Q: How can an antibody grip a site where nonpolar helix faces adjoin a loop with exposed backbone and charged groups?

A: It has to cover the nonpolar surface while finding partners for the polar groups it buries. That is the problem on this target, the anaerobic benzoate catabolism transcriptional regulator from Pasteurellaceae. All structures and binding effects here are computed, not measured.

Q: The target sequence is: MSILVPFKKWNKENGVKDKVEINKQVGASIAKYRKALGLSQAKVAEILGLSNDAISRMERGKIGLNVERLCEFATLFQCRVSDLITDSSLQPSDQIYQLDRLLNQLDDMERKKLILLIEKMIEWKN

The starting antibody Fv is: VH: EVQLVQSGAEVKKPGSSVKVSCKASGYTFSKYGISWVRQAPGQGLEWMGEISLKKDSIYYAQKFQGRVTITADESTSTAYMELSSLRSEDTAVYYCARNGDMGVVPLYWGQGTLVTVSS VL: NFMLTQPHSVSESPGKTVTISCTRSSGSIGSNQIQWYQQRPGSAPTTVIYRNDKRLSGVPDRFSGSIDSSSNSASLTISGLKTEDEADYYCQSFDSVADVNVFGGGTKLTVL

Computed backbone of the complex, before any changes:
């Protein structure tokens, strides 16, 4: 049986990854939205006035993006800037959907208890 | 086939509230956002807000902030829009629309609900 | 935030081609994804074009959309015009800065 990652260790690793891995997470989101729209890297580069190499490096997380550039991507993709930042870190959309359905069946106290249980599971699952 | 079926027409007095329902079918309800758009008589389309079930987020147009409440009930695949403190200028047809995949723009429209606000 | 401006009305004879414009008031339309909705009298809107030039399933291929960066505008073109095409047409796009869906004012198409 795999050892669960403790909650404090999980948060510390995610915090460090957020500082170091933010560019990779945003880049993955950009690639995800670009592919969903059927756009090539070349086409996006043309639209935004960037080189193909710049788009490729952005998507691989080698170049950080400023807010102006994020807004340009969000406009192109018809999504919110927050979607580019948060949605890229979650590929388990079906699992989040399933969890949301369960939460909607609970009252406030039951939701709090469920969240605590999930946090303990994450702590123990390492 | 995506279908959105809305509740029937309503006549309301100024100062009251209205709650319009939008029952969805033909797709996985929680995978797509639902937008609310209204149209006053002889006027154009005006976006009111959206609920994004996938992202567990609700967005309101600034004009309606504080008066509109958008909710959804997954168990019945139904979205709701409630508009409070009604005025005569709120007389309009209110539409729900399912947004596109990964997007925030309306693609599949309900039949509309006429709300008439008169004294 | 930006506005989308459409002509108030256009008219054309059956069988001919009509183009409806949608001009962005500020900033570049180049990165926008434009939707087009058709609303027949007394009916709900229906989507005819999404993401600039994609037809929604069931929309005849005589409907097409395009973007022209030089005029900062989008266009809906309807060829082989039919009397059933008489409707109001709205362009739309999302403003990611203002976090709002922006609609054009609408264009009434009359088929003479």
């Amino acid at each position: 049986m795999s050892i669960l990652v403790p909650f404090k260790k999980w948060n510390k690793e995610n915090g460090v990854k957020d500082k170091v891995e933010i560019n990779k997470q945003v880049g993955a989101s950009i690639a995800k939205y670009r592919k969903a729209l059927g756009l090539s890297q070349a086409k996006v580069a043309e639209i935004l006035g960037l080189s193909n190499d710049a788009i490729s490096r952005m998507e691989r997380g080698k170049i950080g993006l400023n807010v102006e550039r994020l807004c340009e991507f969000a406009t192109l993709f018809q999504c919110r800037v927050s979607d580019l930042i948060t949605d890229s870190s979650l590929q388990p959309s079906d699992q989040i959907y399933q969890l949301d359905r369960l939460l909607n069946q609970l009252d406030d106290m039951e939701r709090k208890k469920l969240i605590l249980l999930i946090e303990k599971m994450i702590e123990w699952k390492n | 086939e995506v279908q959105l079926v809305q509740s029937g027409a309503e006549v309301k007095k100024p100062g009251s509230s209205v709650k319009v329902s939008c029952k969805a079918s033909g797709y996985t309800f929680s995978k797509y956002g639902i937008s609310w758009v209204r149209q006053a008589p002889g006027q154009g389309l005006e976006w009111m807000g959206e609920i994004s079930l996938k992202k567990d987020s609700i967005y309101y147009a600034q004009k309606f902030q504080g008066r509109v409440t958008i909710t959804a009930d997954e168990s019945t695949s139904t979205a709701y829009m409630e508009l409070s403190s009604l005025r005569s200028e709120d007389t309009a047809v209110y539409y729900c629309a399912r947004n596109g995949d990964m997007g925030v723009v309306p693609l599949y429209w309900g039949q509309g609900t006429l709300v008439t606000v008169s004294s | 935030n930006f506005m989308l401006t459409q002509p108030h009305s256009v008219s054309e004879s059956p069988g001919k081609t009509v183009t409806i414009s949608c001009t962005r008031s500020s900033g570049s339309i180049g990165s926008n994804q434009i939707q087009w909705y058709q609303q027949r009298p007394g009916s709900a809107p229906t989507t005819v074009i999404y993401r600039n030039d994609k037809r929604l399933s069931g929309v005849p291929d005589r409907f097409s959309g395009s973007i022209d960066s030089s005029s900062n505008s989008a266009s809906l073109t309807i060829s082989g015009l039919k009397t059933e095409d008489e409707a109001d047409y709205y362009c739309q796009s999302f403003d990611s800065v203002a976090d709002v869906n922006v609609f054009g004012g609408g264009t009434k198409l009359t088929v003479l």

Where do they meet?

A: Mainly around the target loop of Gln78, Cys79 and Arg80, and on nearby helices. Binder residues are marked VH or VL, and numbering is sequential along each chain.

Q: With VL Gly30Ser, would the binder hold on more firmly?

A: No, about as firmly as before, by prediction. Glycine and serine at this CDR-L1 position both just graze target Ile47, so the hydroxyl seems to add little. The starting design stays.

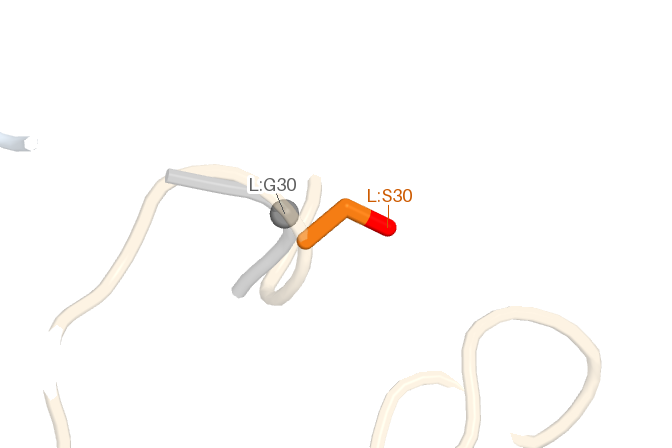
VL Gly30Ser, with the old side chain gray and the new orange; target residues, blue in other close-ups, are too distant to draw. In every panel, a dashed line is a polar contact in that particular model; the description keeps to bonds found in a majority of the models.

Q: Does VH Ser30Glu retain less affinity?

A: No, predicted affinity is about the same. Neither residue makes lasting contact with the target from CDR-H1, so the charge has no evident partner. Elsewhere VL Gln33 settles against target Leu76, but the swap is not kept.

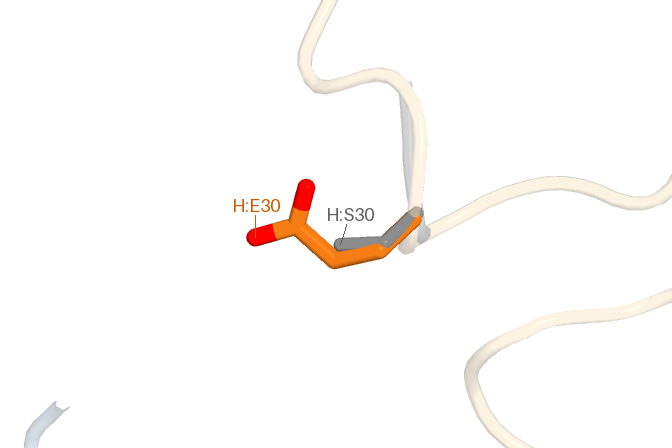
VH Ser30Glu, with the old binder overlaid on the new pose and no target residue near enough to draw.

Q: Is VH Val105Gln worse at binding?

A: No, the predictions are comparable. This CDR-H3 valine rests against target Gln78. Glutamine cannot be placed reliably, so its tolerance is unexplained, and valine stays.

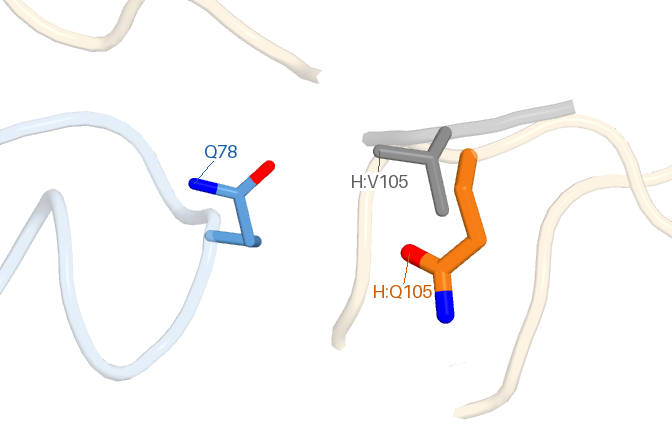
VH Val105Gln beside target Gln78.

Q: Is VL Ser31Gly predicted to bind more strongly?

A: Yes, it appears to, and it becomes the best design so far. The CDR-L1 serine only brushes target Ile47, Thr75 and Leu76, whereas glycine makes a backbone-to-backbone hydrogen bond with Leu76 as the binder shifts. Lacking a side chain probably lets it approach more closely. The gain comes despite VH Lys55 nearing the like charge of target Arg80.

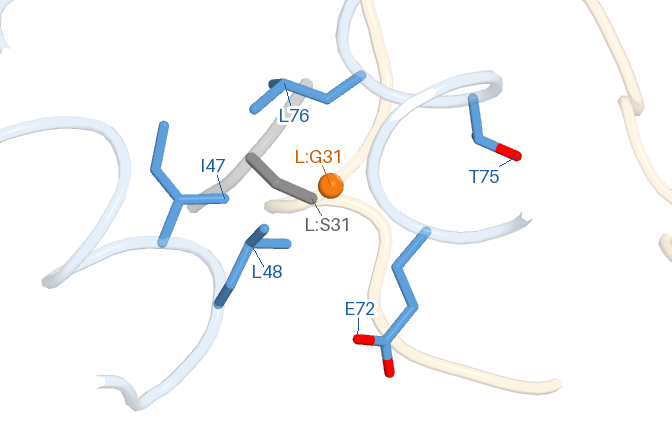
VL Ser31Gly with nearby target residues, including Ile47, Thr75 and Leu76.

Q: Which direction does binding move with VL Ser96Thr?

A: Downward, in the prediction. This CDR-L3 serine lies against target Ala74 and Thr75, hydrogen-bonding to Thr75 and the Cys71 backbone. Threonine keeps a hydroxyl and adds a methyl, but its placement is uncertain, leaving the cause open.

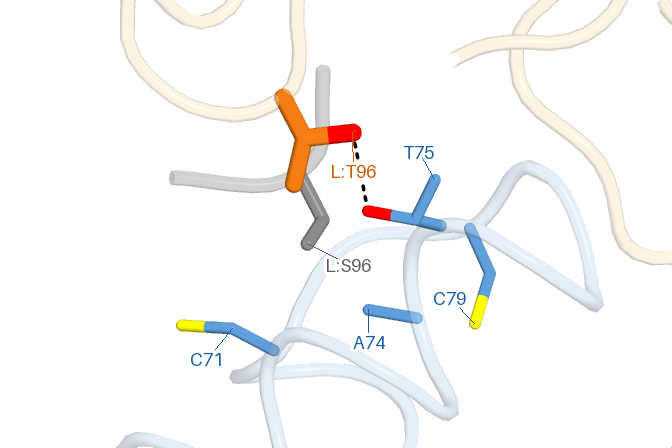
VL Ser96Thr among target Cys71, Ala74, Thr75 and Cys79.

Q: Is the binder improved by VL Phe94Glu?

A: It appears not; predicted binding worsens sharply. The CDR-L3 phenylalanine spreads across target Gln78, Cys79 and Arg80. Glutamate could in principle pair with that arginine, but no dependable arrangement emerges. Losing the broad ring is the likely cost.

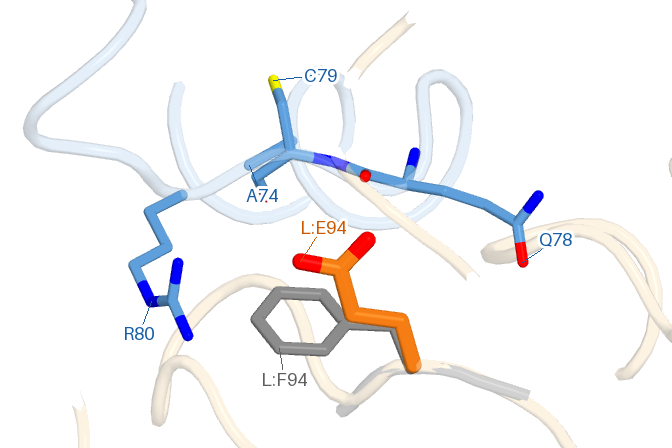
VL Phe94Glu overlaid on the earlier pose, with target Ala74, Gln78, Cys79 and Arg80.

Q: Would VL Phe94Met give a firmer hold?

A: No, a far weaker one is predicted. Methionine has no reliable placement where the ring covered the target loop. Since it is nonpolar too, the position seems to need a flat aromatic shape as well as hydrophobicity.

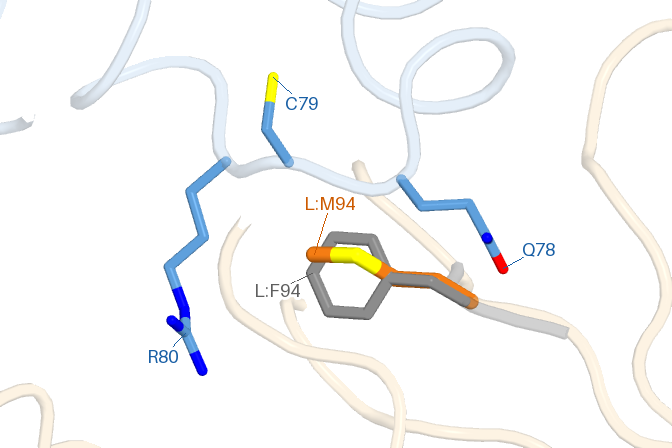
VL Phe94Met overlaid on the earlier pose, with target Gln78, Cys79 and Arg80.

Q: Does VH Tyr59Arg retain less affinity than the best design so far?

A: Yes, it is predicted to retain less. The CDR-H2 tyrosine leans on target Arg80. The replacement's position is unclear, but trading a ring for a positive charge there plausibly turns packing into repulsion.

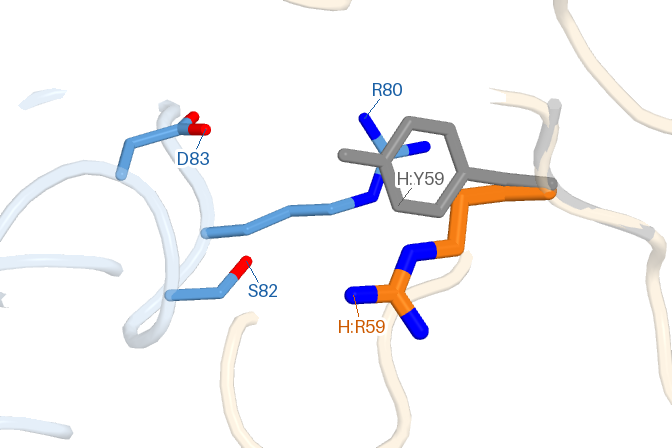
VH Tyr59Arg overlaid on the earlier pose, with target Arg80, Ser82 and Asp83.

Q: Is VH Met102Thr a worse binder?

A: No, computed binding is comparable. The CDR-H3 methionine covers target Lys32, Tyr33 and Ala36. In a shifted pose, threonine meets target Tyr33 and Leu37, while VL Phe94 leaves target Gln78. This helix seems to accept either arrangement, and methionine stays.

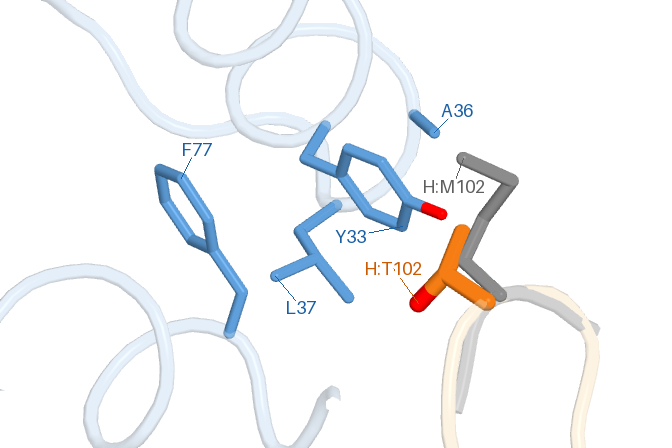
VH Met102Thr, with the old binder overlaid on the new pose, near target Tyr33, Ala36, Leu37 and Phe77.

Q: Is VH Gly103Met predicted to bind more strongly?

A: Yes, much more strongly, making it the best design so far. Yet both residues only skim target Gln78 from CDR-H3. The binder shifts, VL Ser96 gains a backbone hydrogen bond to target Thr75, and VL Gln33 loses its bond to the backbone of target Leu76. Methionine may stiffen the loop, but the contacts do not explain so large a gain.

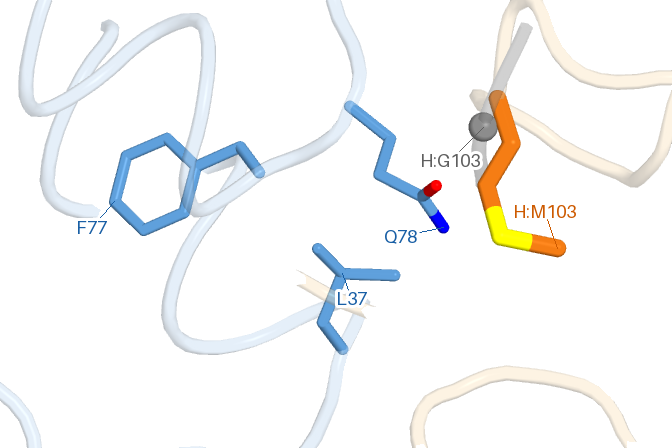
VH Gly103Met near target Leu37, Phe77 and Gln78.

Q: Which way does binding move with VL Arg51Tyr?

A: Downward, as modelled. Both residues sit against target Leu37 from CDR-L2, although the pose changes. That shared contact offers no clear explanation.

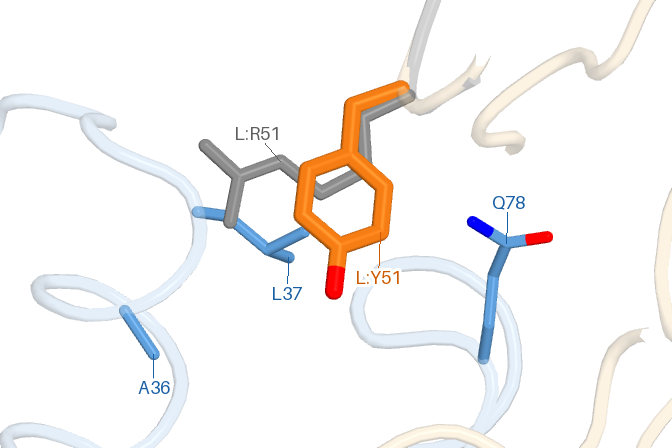
VL Arg51Tyr, with the old binder overlaid on the new pose, near target Ala36, Leu37 and Gln78.

Q: Does VH Val104Tyr improve the binder?

A: It appears not; predicted binding is far worse. Tyrosine keeps the CDR-H3 valine's backbone bond with target Gln78 and its packing against Cys79 and Arg80, and even hydrogen-bonds to Asp83. However, VH Lys55 loses its packing against that aspartate, and the backbone bonds from VL Gly31 to target Leu76 and VL Ser96 to target Thr75 disappear. Despite some new packing elsewhere, the bulky ring may unseat more than it secures.

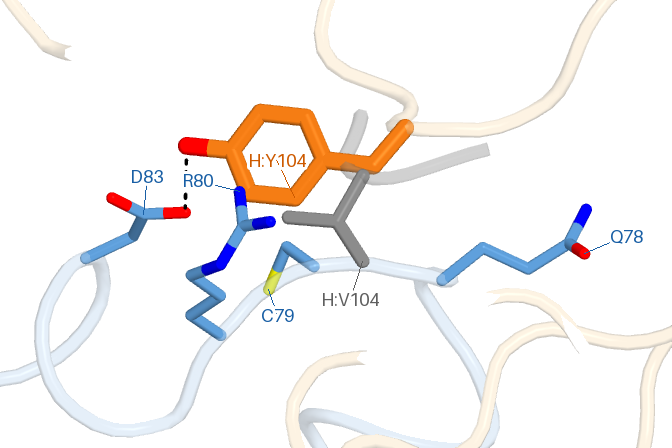
VH Val104Tyr with target Gln78, Cys79, Arg80 and Asp83.

Q: With VL Ser96Ala, would the binder hold on more firmly?

A: Yes, more firmly by prediction, and this becomes the best design so far. Alanine gives up serine's side-chain hydrogen bonds to target Cys71 and Thr75, but keeps the packing against Ala74 and Thr75 and the backbone bond to Thr75. Perhaps the hydroxyl's bonds do not repay the cost of taking it out of water.

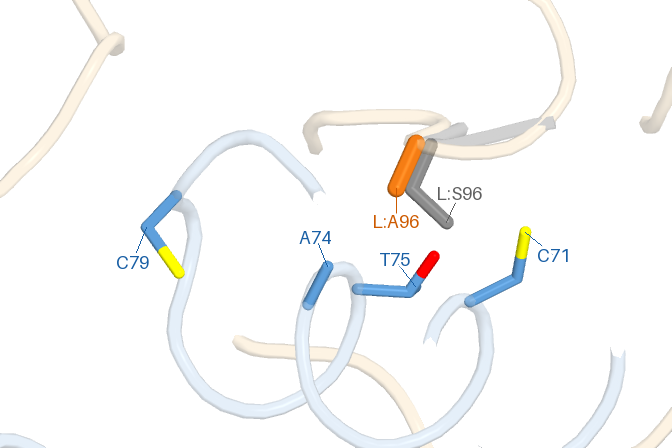
VL Ser96Ala among target Cys71, Ala74, Thr75 and Cys79.

Q: Does VL Ala96Val retain less affinity?

A: No, about the same is expected, and alanine stays. Valine adds contact with target Cys71 as the pose shifts, but the backbone bonds to target Thr75 and Leu76 go, along with some VL Phe94 packing. Valine resembles threonine in shape, so threonine's trouble may be polarity more than size, though those swaps start from different designs.

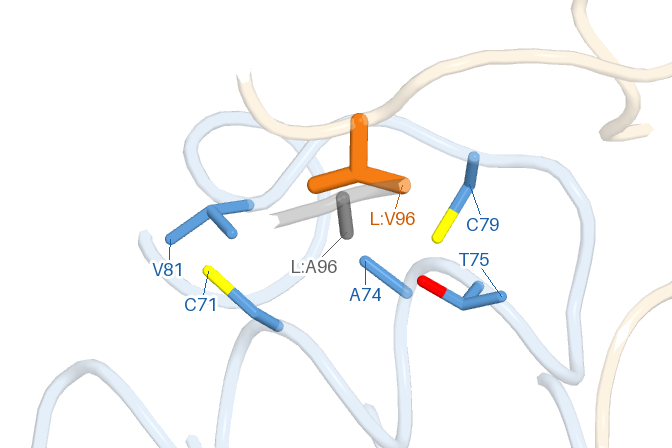
VL Ala96Val among target Cys71, Ala74, Thr75, Cys79 and Val81.

Q: Is VL Ser93Gln worse at binding?

A: Yes, it is predicted to be worse. The CDR-L3 serine grazes target Gln78, while glutamine finds no stable partner on the target. VL Ala96 loses its backbone bond to target Thr75, and VL Phe94 leaves target Cys79. The longer side chain may disturb its own loop, outweighing contacts gained in CDR-L1.

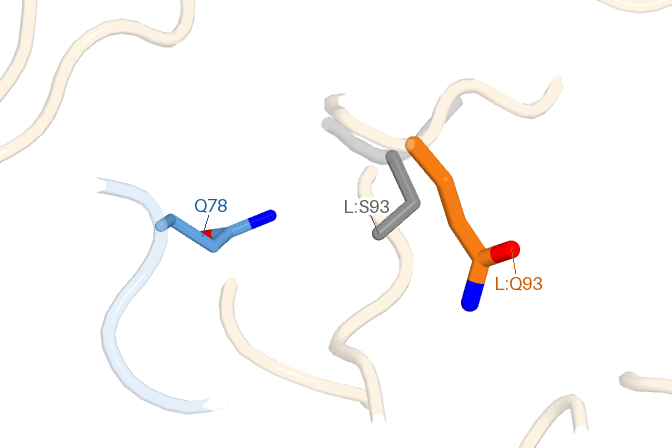
VL Ser93Gln beside target Gln78.

Q: Is VL Gln33Val predicted to bind more strongly?

A: No, it appears to bind more weakly. Valine keeps glutamine's contact with target Gln78 and adds Leu76, but VL Gly31 loses its backbone bond to that leucine. This may contribute, although VL Ala96Val tolerates the same loss.

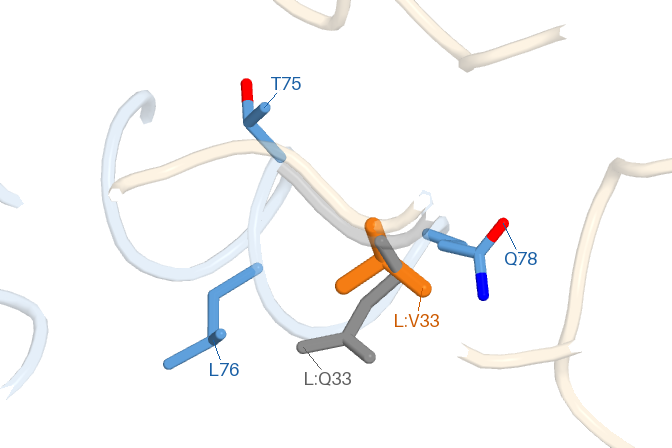
VL Gln33Val, with the old binder overlaid on the new pose, near target Thr75, Leu76 and Gln78.

Q: Which design is best overall?

A: The one carrying VH Gly103Met and VL Ser31Gly/Ser96Ala. It is predicted to bind far better than the start, with moderate confidence in its interface.

Its sequence is: VH: EVQLVQSGAEVKKPGSSVKVSCKASGYTFSKYGISWVRQAPGQGLEWMGEISLKKDSIYYAQKFQGRVTITADESTSTAYMELSSLRSEDTAVYYCARNGDMMVVPLYWGQGTLVTVSS VL: NFMLTQPHSVSESPGKTVTISCTRSSGSIGGNQIQWYQQRPGSAPTTVIYRNDKRLSGVPDRFSGSIDSSSNSASLTISGLKTEDEADYYCQSFDAVADVNVFGGGTKLTVL

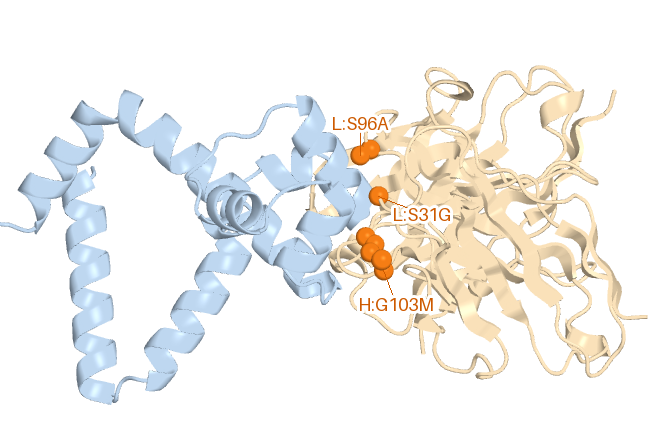
The final complex, with the target pale blue, the binder pale orange and the side chains changed from the start as orange spheres.

Q: What does this target want from a binder?

A: The predictions favor aromatic rings against the target loop, with VL Phe94 across it and VH Tyr59 on target Arg80. Compact VH Val104 bonds to the backbone of target Gln78. VH Glu50 and VL Asp99 form salt bridges with target Arg80, and VH Lys55 with target Asp83, though no swap tests them.

Around that core, they favor glycine at VL 31 for a close backbone approach, a small nonpolar residue at VL 96, and methionine over glycine at VH 103. They disfavor replacing either ring as tried here, tyrosine at VH 104 or VL 51, glutamine at VL 93 and valine at VL 33. An added contact is no guarantee of stronger predicted binding when others are lost to make it.